The target is an HTH-like domain-containing protein from Streptomyces; the chain shown may be one domain of it. Helix-turn-helix folds are best known for binding DNA. The binder is an antibody Fv, a VH paired with a VL, and each chain is numbered sequentially from its first residue.

Target sequence: MTAVYAFIEAEKTTPTVALLCRLLKVARSSFYAWRSGAKARAERKAADDALAHEITVLHIASRHTYGVPRIHAELRRLGHRVNRKRVERVMRERGIAGVTRRRRRV

Starting design: VH: EVQLVESGGDLVKPGGSLKLSCAASGFTFSSYFMSWVRQTPDKRLEWVATIAHNGKYSYYPDSVKGRFTISRDNAKNTLYLQMSSLKSEDSAMYYCAREAKDDSSEFEYWGQGTLVTVSA VL: DIVMTQSPSSLTVTAGEKVTMSCTSSQSLYDKYYNRYYLTWYQQKPGQPPKVLIYWASTRHSGVPDRFTGSGSGTDFTLTISSVQAEDLAVYYCQNSDPDSLTFGGGTKLELK

Predicted complex (target, then binder):
């Protein structure tokens, strides 16, 4: 469905959205909902990219030793509001790993 | 003891603007993330904004992003919420809240609230 | 966003009874690094702001009586009051207190007969 919506966005002029939706058998409301969601998706990606840059700086500063818990603690100290799951995902997607990962019992 | 005192709530028309204040005392204000949480007339609670202890980062849900601005003055121990483009769904009791430091973001202390009413 | 669902919406009980209320999240609230759940319970008495009762799903906040017990795991959480007192009349809210996603349940109103 995403590819269909992207095609409609690329080919549309004002009079053709209704026609393209009819020909491709999608609701116009579904297309406009998809289009409005694109801004939110772009904003989330930009936020993750900015977080990845901060993580990279912290990782380099640790001489490549900090894993998720230490990176997360430093991000919080600097004022970032982020959970450990998001830090782990961004680190994994960018191939960033620490030398030691410490488990905490509290 | 921790005290948070909100002020600035008022009756405003849709599209209007309003600035809320929260005076903090009894703790080291500059050490804590601070938040605004609102309670709508149907008693639902909704997080509105958070600002980092150092004032460098601010966070908002999509419902208020672009319309509301959280700020703080650590020298005056004061938290602010600038609201613009107000809508009827923004009508609520607005609470100032101190966020816990323990890696969980619960709202540990709350003020008494200030009432914002948006109606034509 | 993580949706928090509380049930029931209201309870009417007799003083001294045991009450149980539930909170369900649309996604796990587990933090594997601390082996804990991002679940907070608040009490809001009439005319007052909310007050923290329990955080990390089961840890009582300072000054909270022993009759309040939080439990649960994963997506299913319970607040239990072992013997309801008159001062416990309030609305109880659960909250996902994960730093990335702060959402509240709709509340459970506790009333006495």
């Amino acid at each position: 469905m995403t590819a269909v919506y992207a095609f409609i966005e690329a080919e549309k002029t004002t009079p053709t959205v209704a026609l393209l939706c009819r020909l491709l058998k999608v609701a116009r409301s579904s297309f406009y909902a998809w289009r409005s969601g694109a801004k939110a998706r772009a904003e989330r990606k930009a936020a993750d990219d900015a977080l990845a840059h901060e993580i990279t700086v912290l990782h380099i500063a640790s001489r490549h030793t900090y894993g998720v818990p230490r990176i997360h603690a430093e991000l919080r100290r600097l004022g970032h509001r982020v959970n450990r799951k998001r830090v782990e995902r961004v680190m994994r997607e960018r191939g960033i790993a620490g030398v030691t990962r410490r488990r905490r019992r509290v | 003891e921790v005290q948070l005192v909100e002020s600035g709530g008022d009756l405003v028309k849709p599209g209007g603007s309003l600035k809320l204040s929260c005076a903090a005392s009894g703790f080291t204000f500059s050490s804590y993330f601070m938040s605004w949480v609102r309670q709508t007339p149907d008693k639902r609670l909704e997080w509105v904004a958070t600002i980092a202890h150092n004032g460098k980062y601010s966070y908002y849900p999509d419902s208020v992003k672009g319309r509301f601005t959280i700020s703080r003055d650590n020298a005056k121990n004061t938290l602010y919420l600038q609201m613009s483009s107000l809508k009827s769904e923004d009508s609520a009791m607005y609470y100032c809240a101190r966020e816990a430091k323990d890696d969980s973001s619960e709202f540990e202390y709350w003020g008494q609230g200030t009432l914002v009413t948006v109606s034509a | 966003d993580i949706v928090m669902t509380q049930s029931p919406s209201s309870l009417t009980v007799t003083a001294g009874e045991k009450v149980t209320m539930s909170c369900t999240s649309s996604q796990s609230l587990y933090d594997k690094y601390y082996n804990r759940y991002y679940l907070t319970w608040y009490q809001q008495k009439p005319g007052q702001p909310p007050k923290v009762l329990i955080y990390w799903a089961s840890t009582r906040h300072s000054g909270v009586p022993d009759r309040f017990t939080g439990s649960g795991s994963g997506t299913d959480f319970t607040l239990t009051i072992s013997s309801v007192q008159a001062e416990d009349l309030a609305v109880y809210y659960c909250q996902n207190s994960d730093p990335d996603s702060l959402t509240f349940g709709g509340g459970t109103k506790l009333e006495l007969k």

The site spans two helical stretches of the target, Val68 to Leu78 and Arg84 to Glu88, and the loop between them, Gly79 to Asn83. It is rich in arginine: Arg76, Arg77, Arg81, Arg84 and Arg86 all lie here, with Glu88 as the acidic exception. In the starting design, VH Phe33, Tyr57 and Tyr59 cover the loop, while VH Glu99 and Asp103 form salt bridges with target Arg81 and Arg84. On the other side, VL Tyr33 rests on Val68, Pro69 and Arg84, and VL Asp98, Pro99 and Asp100 line the loop around Asn83.

Every structure and effect described here is a model's computation, plausible but not tested by measurement. Each variant is built on the best-ranked design so far, called the reference, and its swaps are kept only if it outranks that design.

## VH Y59S with VL Y33E and Y38Q

Three tyrosines are replaced together. VH Tyr59, in CDR-H2, hydrogen-bonds to the backbone of target Gly79 and Arg81 and lies against His80 and Arg81. VL Tyr33, in CDR-L1, covers Val68, Pro69 and Arg84, while VL Tyr38 only grazes Arg84. The triple swap is expected to reduce affinity, and the reference stays. The model finds no reliable placement for any of the new side chains. Losing three aromatic rings at once probably costs contact area, but the variant cannot show which loss matters most.

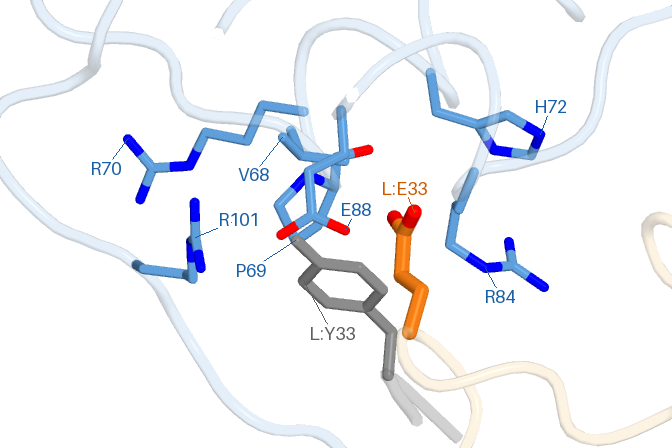
VL Y33E, with the old side chain in gray, the new one in orange and target residues including Val68, Pro69, Arg84 and Glu88 in blue, laid onto the earlier design's pose. Here and below, any dashes link polar atoms that lie close in one sampled model; a bond that most other predictions lack is treated as absent in the text.

## VL D98G

VL Asp98, in CDR-L3, hydrogen-bonds to target Asn83 and packs against it. The swap to glycine is expected to reduce affinity, so Asp98 remains in the reference. The variant's pose is too uncertain to read contacts from. Glycine has no side chain, so it likely gives up the polar partner that Asn83 had.

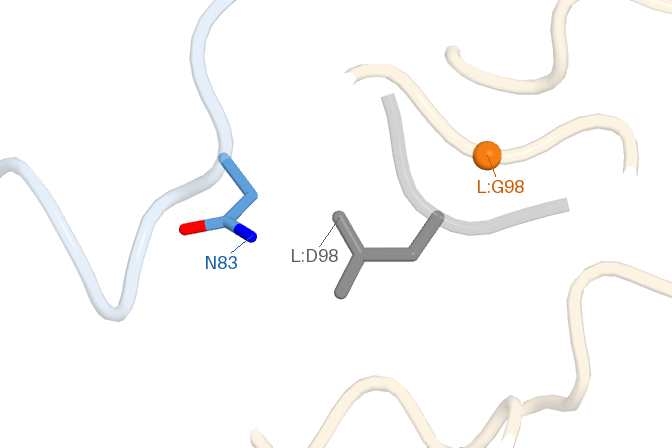
VL D98G beside target Asn83.

## VL D100I

Two positions along CDR-L3, VL Asp100 touches target Val82, Asn83 and Arg86 and hydrogen-bonds to the backbone of Asn83. Putting isoleucine here is expected to reduce affinity, and the swap is dropped. No dependable new contacts emerge. Isoleucine's side chain can neither hydrogen-bond nor carry a charge, which probably suits this polar, arginine-bearing patch poorly.

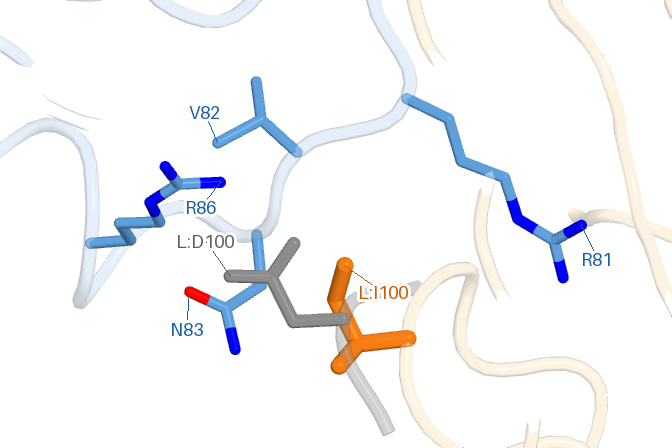
VL D100I near target Arg81, Val82, Asn83 and Arg86.

## VH Y59T and D103Q with VL Y33Q

This variant changes VH Tyr59 and VL Tyr33 again, with the contacts already described, and adds VH Asp103 in CDR-H3, which packs against target Arg84 and forms a salt bridge with it. The combination is expected to reduce affinity; the reference is unchanged. None of the three new residues settles into a trustworthy position. Two aromatic rings and one negative charge disappear together, a plausible joint cause that cannot be divided among the swaps.

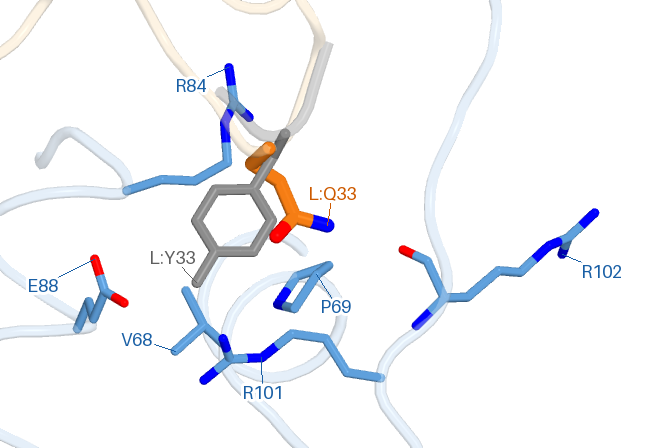
VL Y33Q, laid onto the earlier design's pose, near target Val68, Pro69, Arg84 and Glu88.

## VL Y33R

Here VL Tyr33 is changed alone, exchanging the ring that covers target Val68, Pro69 and Arg84 for a long, positively charged chain. The swap is expected to reduce affinity and is not carried forward. The model is unsure where Arg33 goes. The likely problem is the missing aromatic surface, which the added charge does not replace.

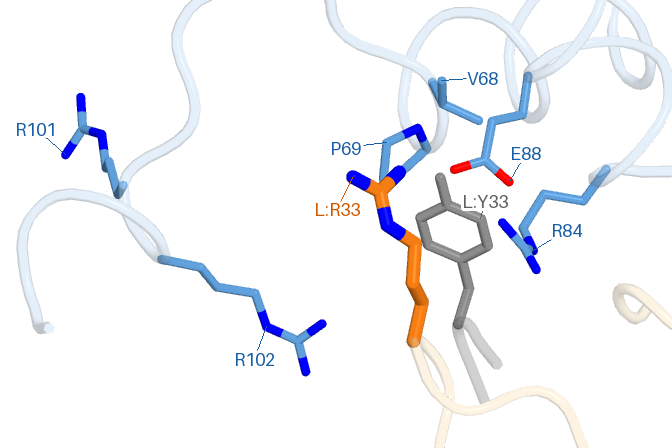
VL Y33R near target Val68, Pro69, Arg84 and Glu88.

## VH Y59H

VH Tyr59 is now tested by itself. It hydrogen-bonds to the backbone of target Gly79 and Arg81 and packs on His80 and Arg81; histidine is also aromatic, but smaller. The swap is expected to reduce affinity, leaving Tyr59 in the reference. No firm pose is available for His59. Its smaller ring probably covers less of the loop, so aromaticity alone does not seem to be enough here.

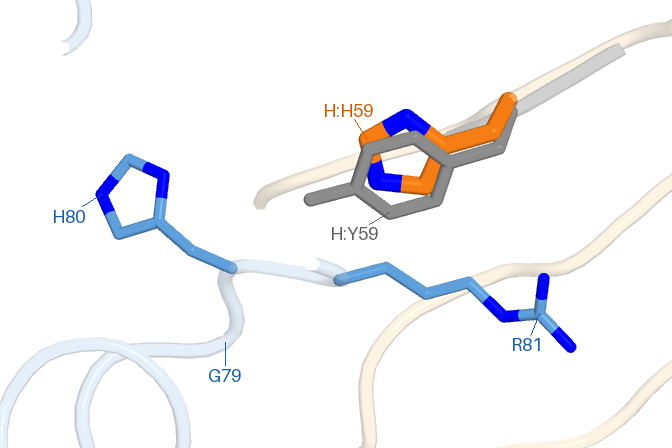
VH Y59H, laid onto the earlier design's pose, near target Gly79, His80 and Arg81.

## VH S31D, S58A and S105Y

Three VH serines change together. Ser31 in CDR-H1 and Ser58 in CDR-H2 have no steady contact with the target, and Ser105 in CDR-H3 makes only slight contact with Arg76 and Arg81. The variant is expected to enhance affinity, and all three swaps enter the reference. Tyr105 now hydrogen-bonds to target His72 and packs on Arg76, while Asp31 and Ala58 still touch nothing steadily. Elsewhere, VH Glu99 adds a salt bridge with Arg76, the backbone of VH Ala100 hydrogen-bonds to Arg76, and VL Tyr33 hydrogen-bonds to Glu88. The large, polar-tipped ring of Tyr105 is the likeliest contributor, though the swaps are not tested separately.

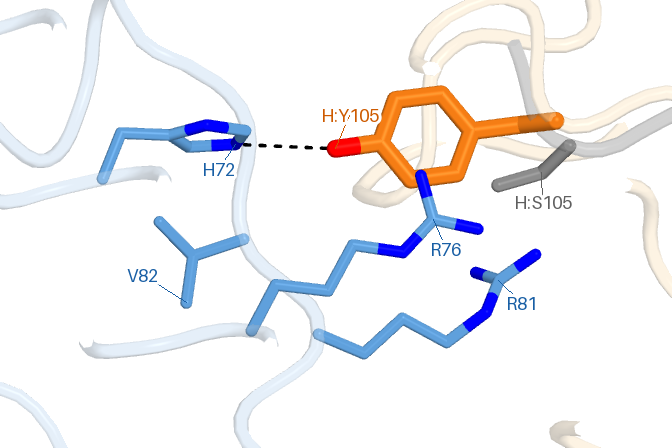
VH S105Y near target His72, Arg76, Arg81 and Val82.

## VL Y33M

In the new reference, VL Tyr33 packs on target Val68, Pro69 and Arg84 and also hydrogen-bonds to Glu88. Methionine keeps a sizeable hydrophobic chain but has neither ring nor hydroxyl. This swap is expected to reduce affinity by a large margin, and Tyr33 stays. The modelled position of Met33 is not reliable. Greasy bulk without an aromatic ring appears to be a poor substitute.

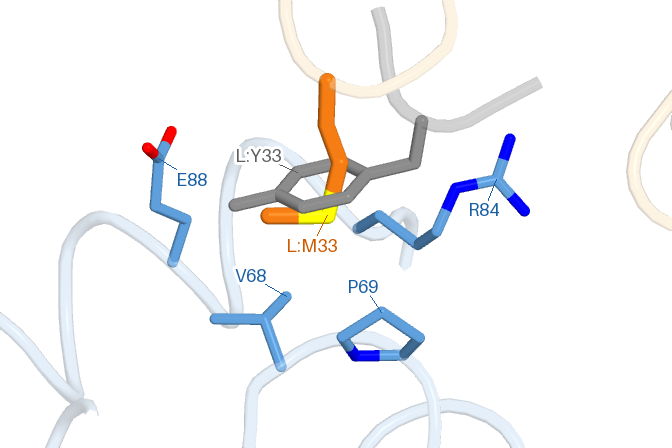
VL Y33M near target Val68, Pro69, Arg84 and Glu88.

## VH E99S

VH Glu99, in CDR-H3, forms salt bridges with target Arg76 and Arg81. Its swap to serine is expected to reduce affinity, and the reference keeps the glutamate. Ser99 makes no steady contact. VH Trp47 and Tyr105 now pack on Arg81, and the backbone of VL Ser28 hydrogen-bonds to Lys85, but VH Phe33 loses its packing on Arg81, Tyr57 its hydrogen bond to His80, and Asp103 its salt bridge with Arg76. Removing a negative charge that faces two arginines is the probable cause.

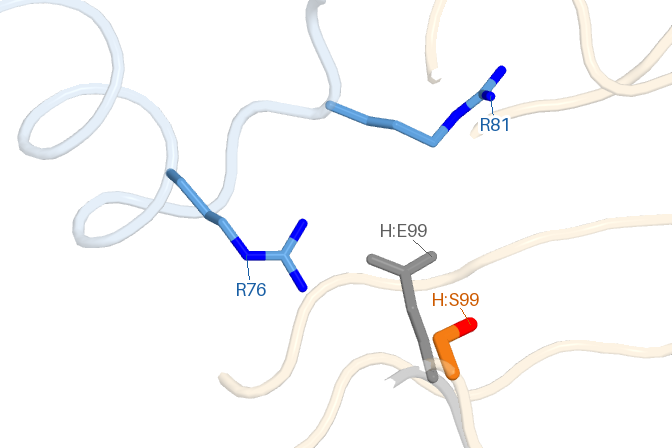
VH E99S near target Arg76 and Arg81.

## VL Y33Q

Glutamine returns at VL position 33, this time alone and in the improved reference, where Tyr33 touches target Val68, Pro69, Arg84 and Glu88. The swap is expected to reduce affinity strongly and is set aside. Gln33 has no clear pose. Glutamine can still hydrogen-bond, so the missing ring is again the likelier explanation.

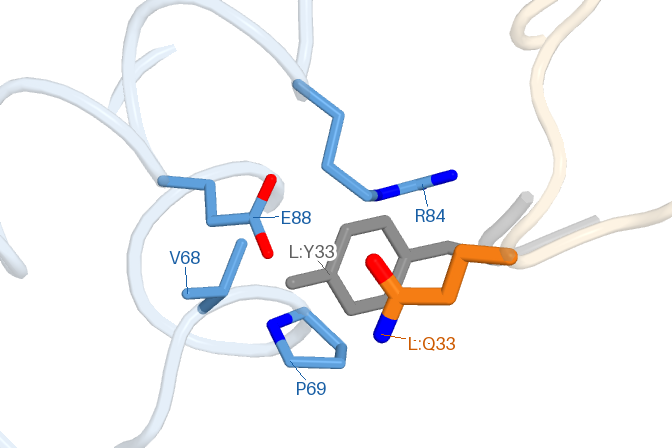
VL Y33Q near target Val68, Pro69, Arg84 and Glu88.

## VH Y57E

VH Tyr57, in CDR-H2, packs on target Gly79 and His80 and hydrogen-bonds to His80. Replacing it with glutamate is expected to reduce affinity severely, so the tyrosine is retained. The model cannot place Glu57 with confidence. A flexible acidic chain probably makes a poor replacement for a flat ring over this part of the loop.

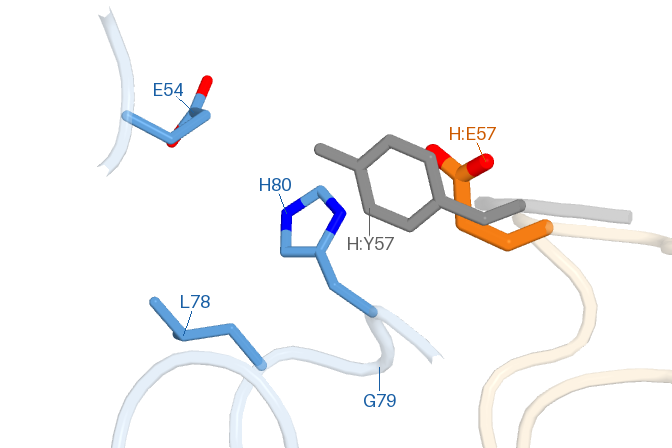
VH Y57E near target Glu54, Leu78, Gly79 and His80.

## VL D100E

VL Asp100 packs on target Val82 and Asn83 and hydrogen-bonds to both the backbone and the side chain of Asn83. Glutamate keeps the negative charge on a longer chain. The swap is expected to enhance affinity and joins the reference. Glu100 still bonds to the Asn83 backbone and gains packing and a salt bridge with Arg86. The hydrogen bond from VH Tyr57 to His80 and the packing of VL Pro99 on Val82 are lost. The extra length likely brings the charge within reach of Arg86.

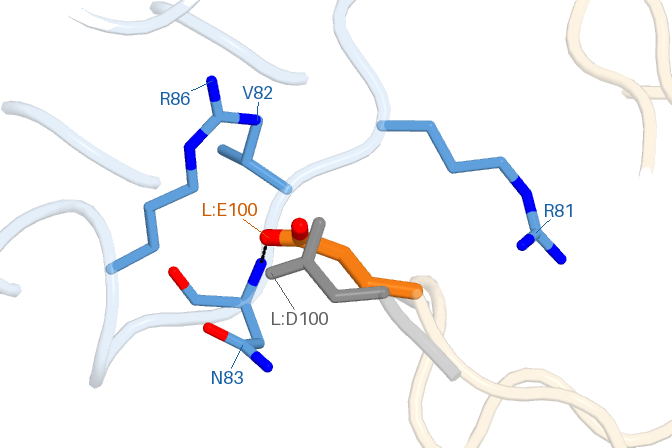
VL D100E near target Arg81, Val82, Asn83 and Arg86.

## VL Y34I

VL Tyr34, in CDR-L1, packs on target Arg84. Its swap to isoleucine is expected to enhance affinity, and Ile34 is carried forward. Yet Ile34 hardly meets Arg84, and VH Asp103 no longer packs on that arginine. The listed contacts do not explain the gain.

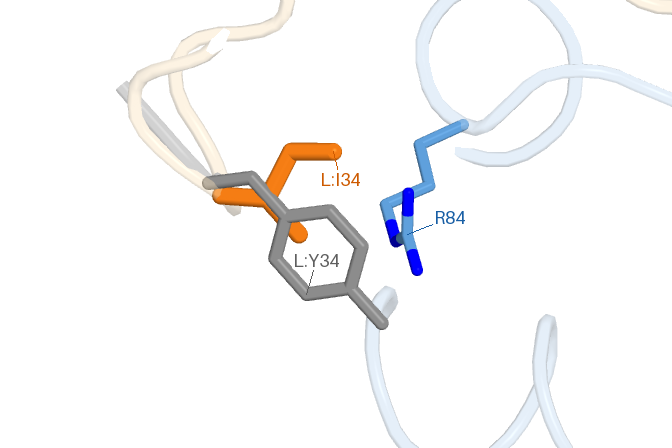
VL Y34I near target Arg84.

## VL Y30F

VL Tyr30, also in CDR-L1, has no steady contact with the target. Removing its hydroxyl is expected to leave affinity about the same, and the reference keeps Tyr30. Phe30 makes no steady contact either, consistent with a position that plays little direct part.

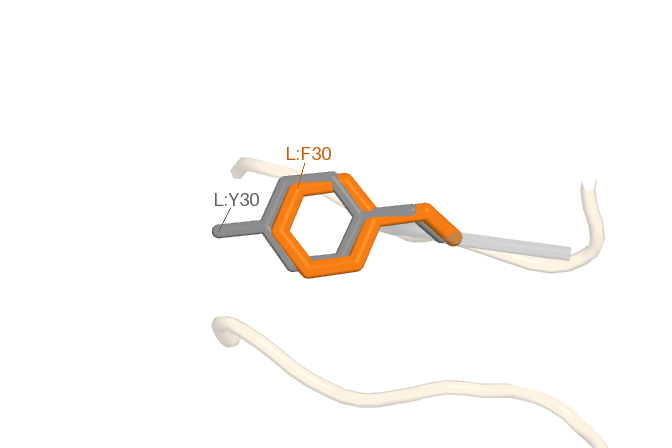
VL Y30F, with no target residue close enough to be drawn.

## VH F33Y

VH Phe33, in CDR-H1, packs on target Gly79. The swap to tyrosine adds a hydroxyl to the ring and is expected to leave affinity essentially unchanged, so it is not adopted. Tyr33 packs on Arg76 and Gly79 and hydrogen-bonds to the backbone of both. Why these added contacts bring no predicted gain is unclear from the model.

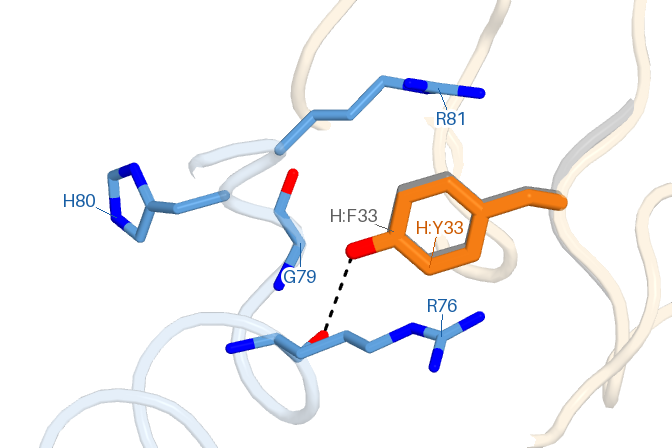
VH F33Y near target Arg76, Gly79, His80 and Arg81.

## The best design and what the site favors

The best-ranked design carries VH S31D, S58A and S105Y with VL D100E and Y34I. It is expected to enhance affinity greatly over the starting design, although confidence in its modelled interface is only moderate.

Final design: VH: EVQLVESGGDLVKPGGSLKLSCAASGFTFSDYFMSWVRQTPDKRLEWVATIAHNGKYAYYPDSVKGRFTISRDNAKNTLYLQMSSLKSEDSAMYYCAREAKDDSYEFEYWGQGTLVTVSA VL: DIVMTQSPSSLTVTAGEKVTMSCTSSQSLYDKYINRYYLTWYQQKPGQPPKVLIYWASTRHSGVPDRFTGSGSGTDFTLTISSVQAEDLAVYYCQNSDPESLTFGGGTKLELK

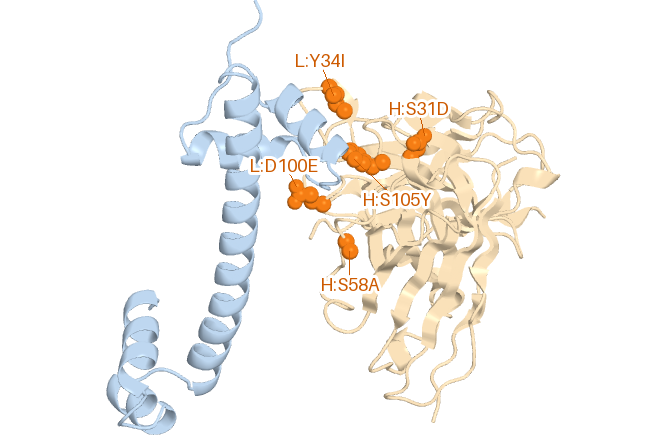
The whole final complex, with the target in pale blue, the binder in pale orange and the side chains that differ from the start as orange spheres.

The predictions favor a binder that meets this basic site with well-placed acids and large aromatic rings. VL position 33 calls most consistently for tyrosine: arginine, methionine and glutamine each look worse alone, and glutamate does so in combination. VH position 59 also favors tyrosine over histidine, with serine and threonine disfavored only in combined variants. At VH position 57, tyrosine is preferred to glutamate, a reminder that acid does not help everywhere, even among arginines.

Negative charge does seem to belong at VH position 99, facing Arg76 and Arg81, and at VL position 100, where glutamate ranks above aspartate and isoleucine is disfavored. VL position 98 favors aspartate over glycine beside Asn83. VH Asp103 pairs with arginines too, but its loss is modelled only alongside other swaps.

Tyrosine at VH position 105 is promising, though its benefit is not separated from S31D and S58A. Isoleucine at VL position 34 is favored for reasons the contacts do not reveal. VH position 33 accepts phenylalanine or tyrosine about equally, as does VL position 30. What to avoid, on these predictions, is trimming the key tyrosines or removing the acids that face the arginines.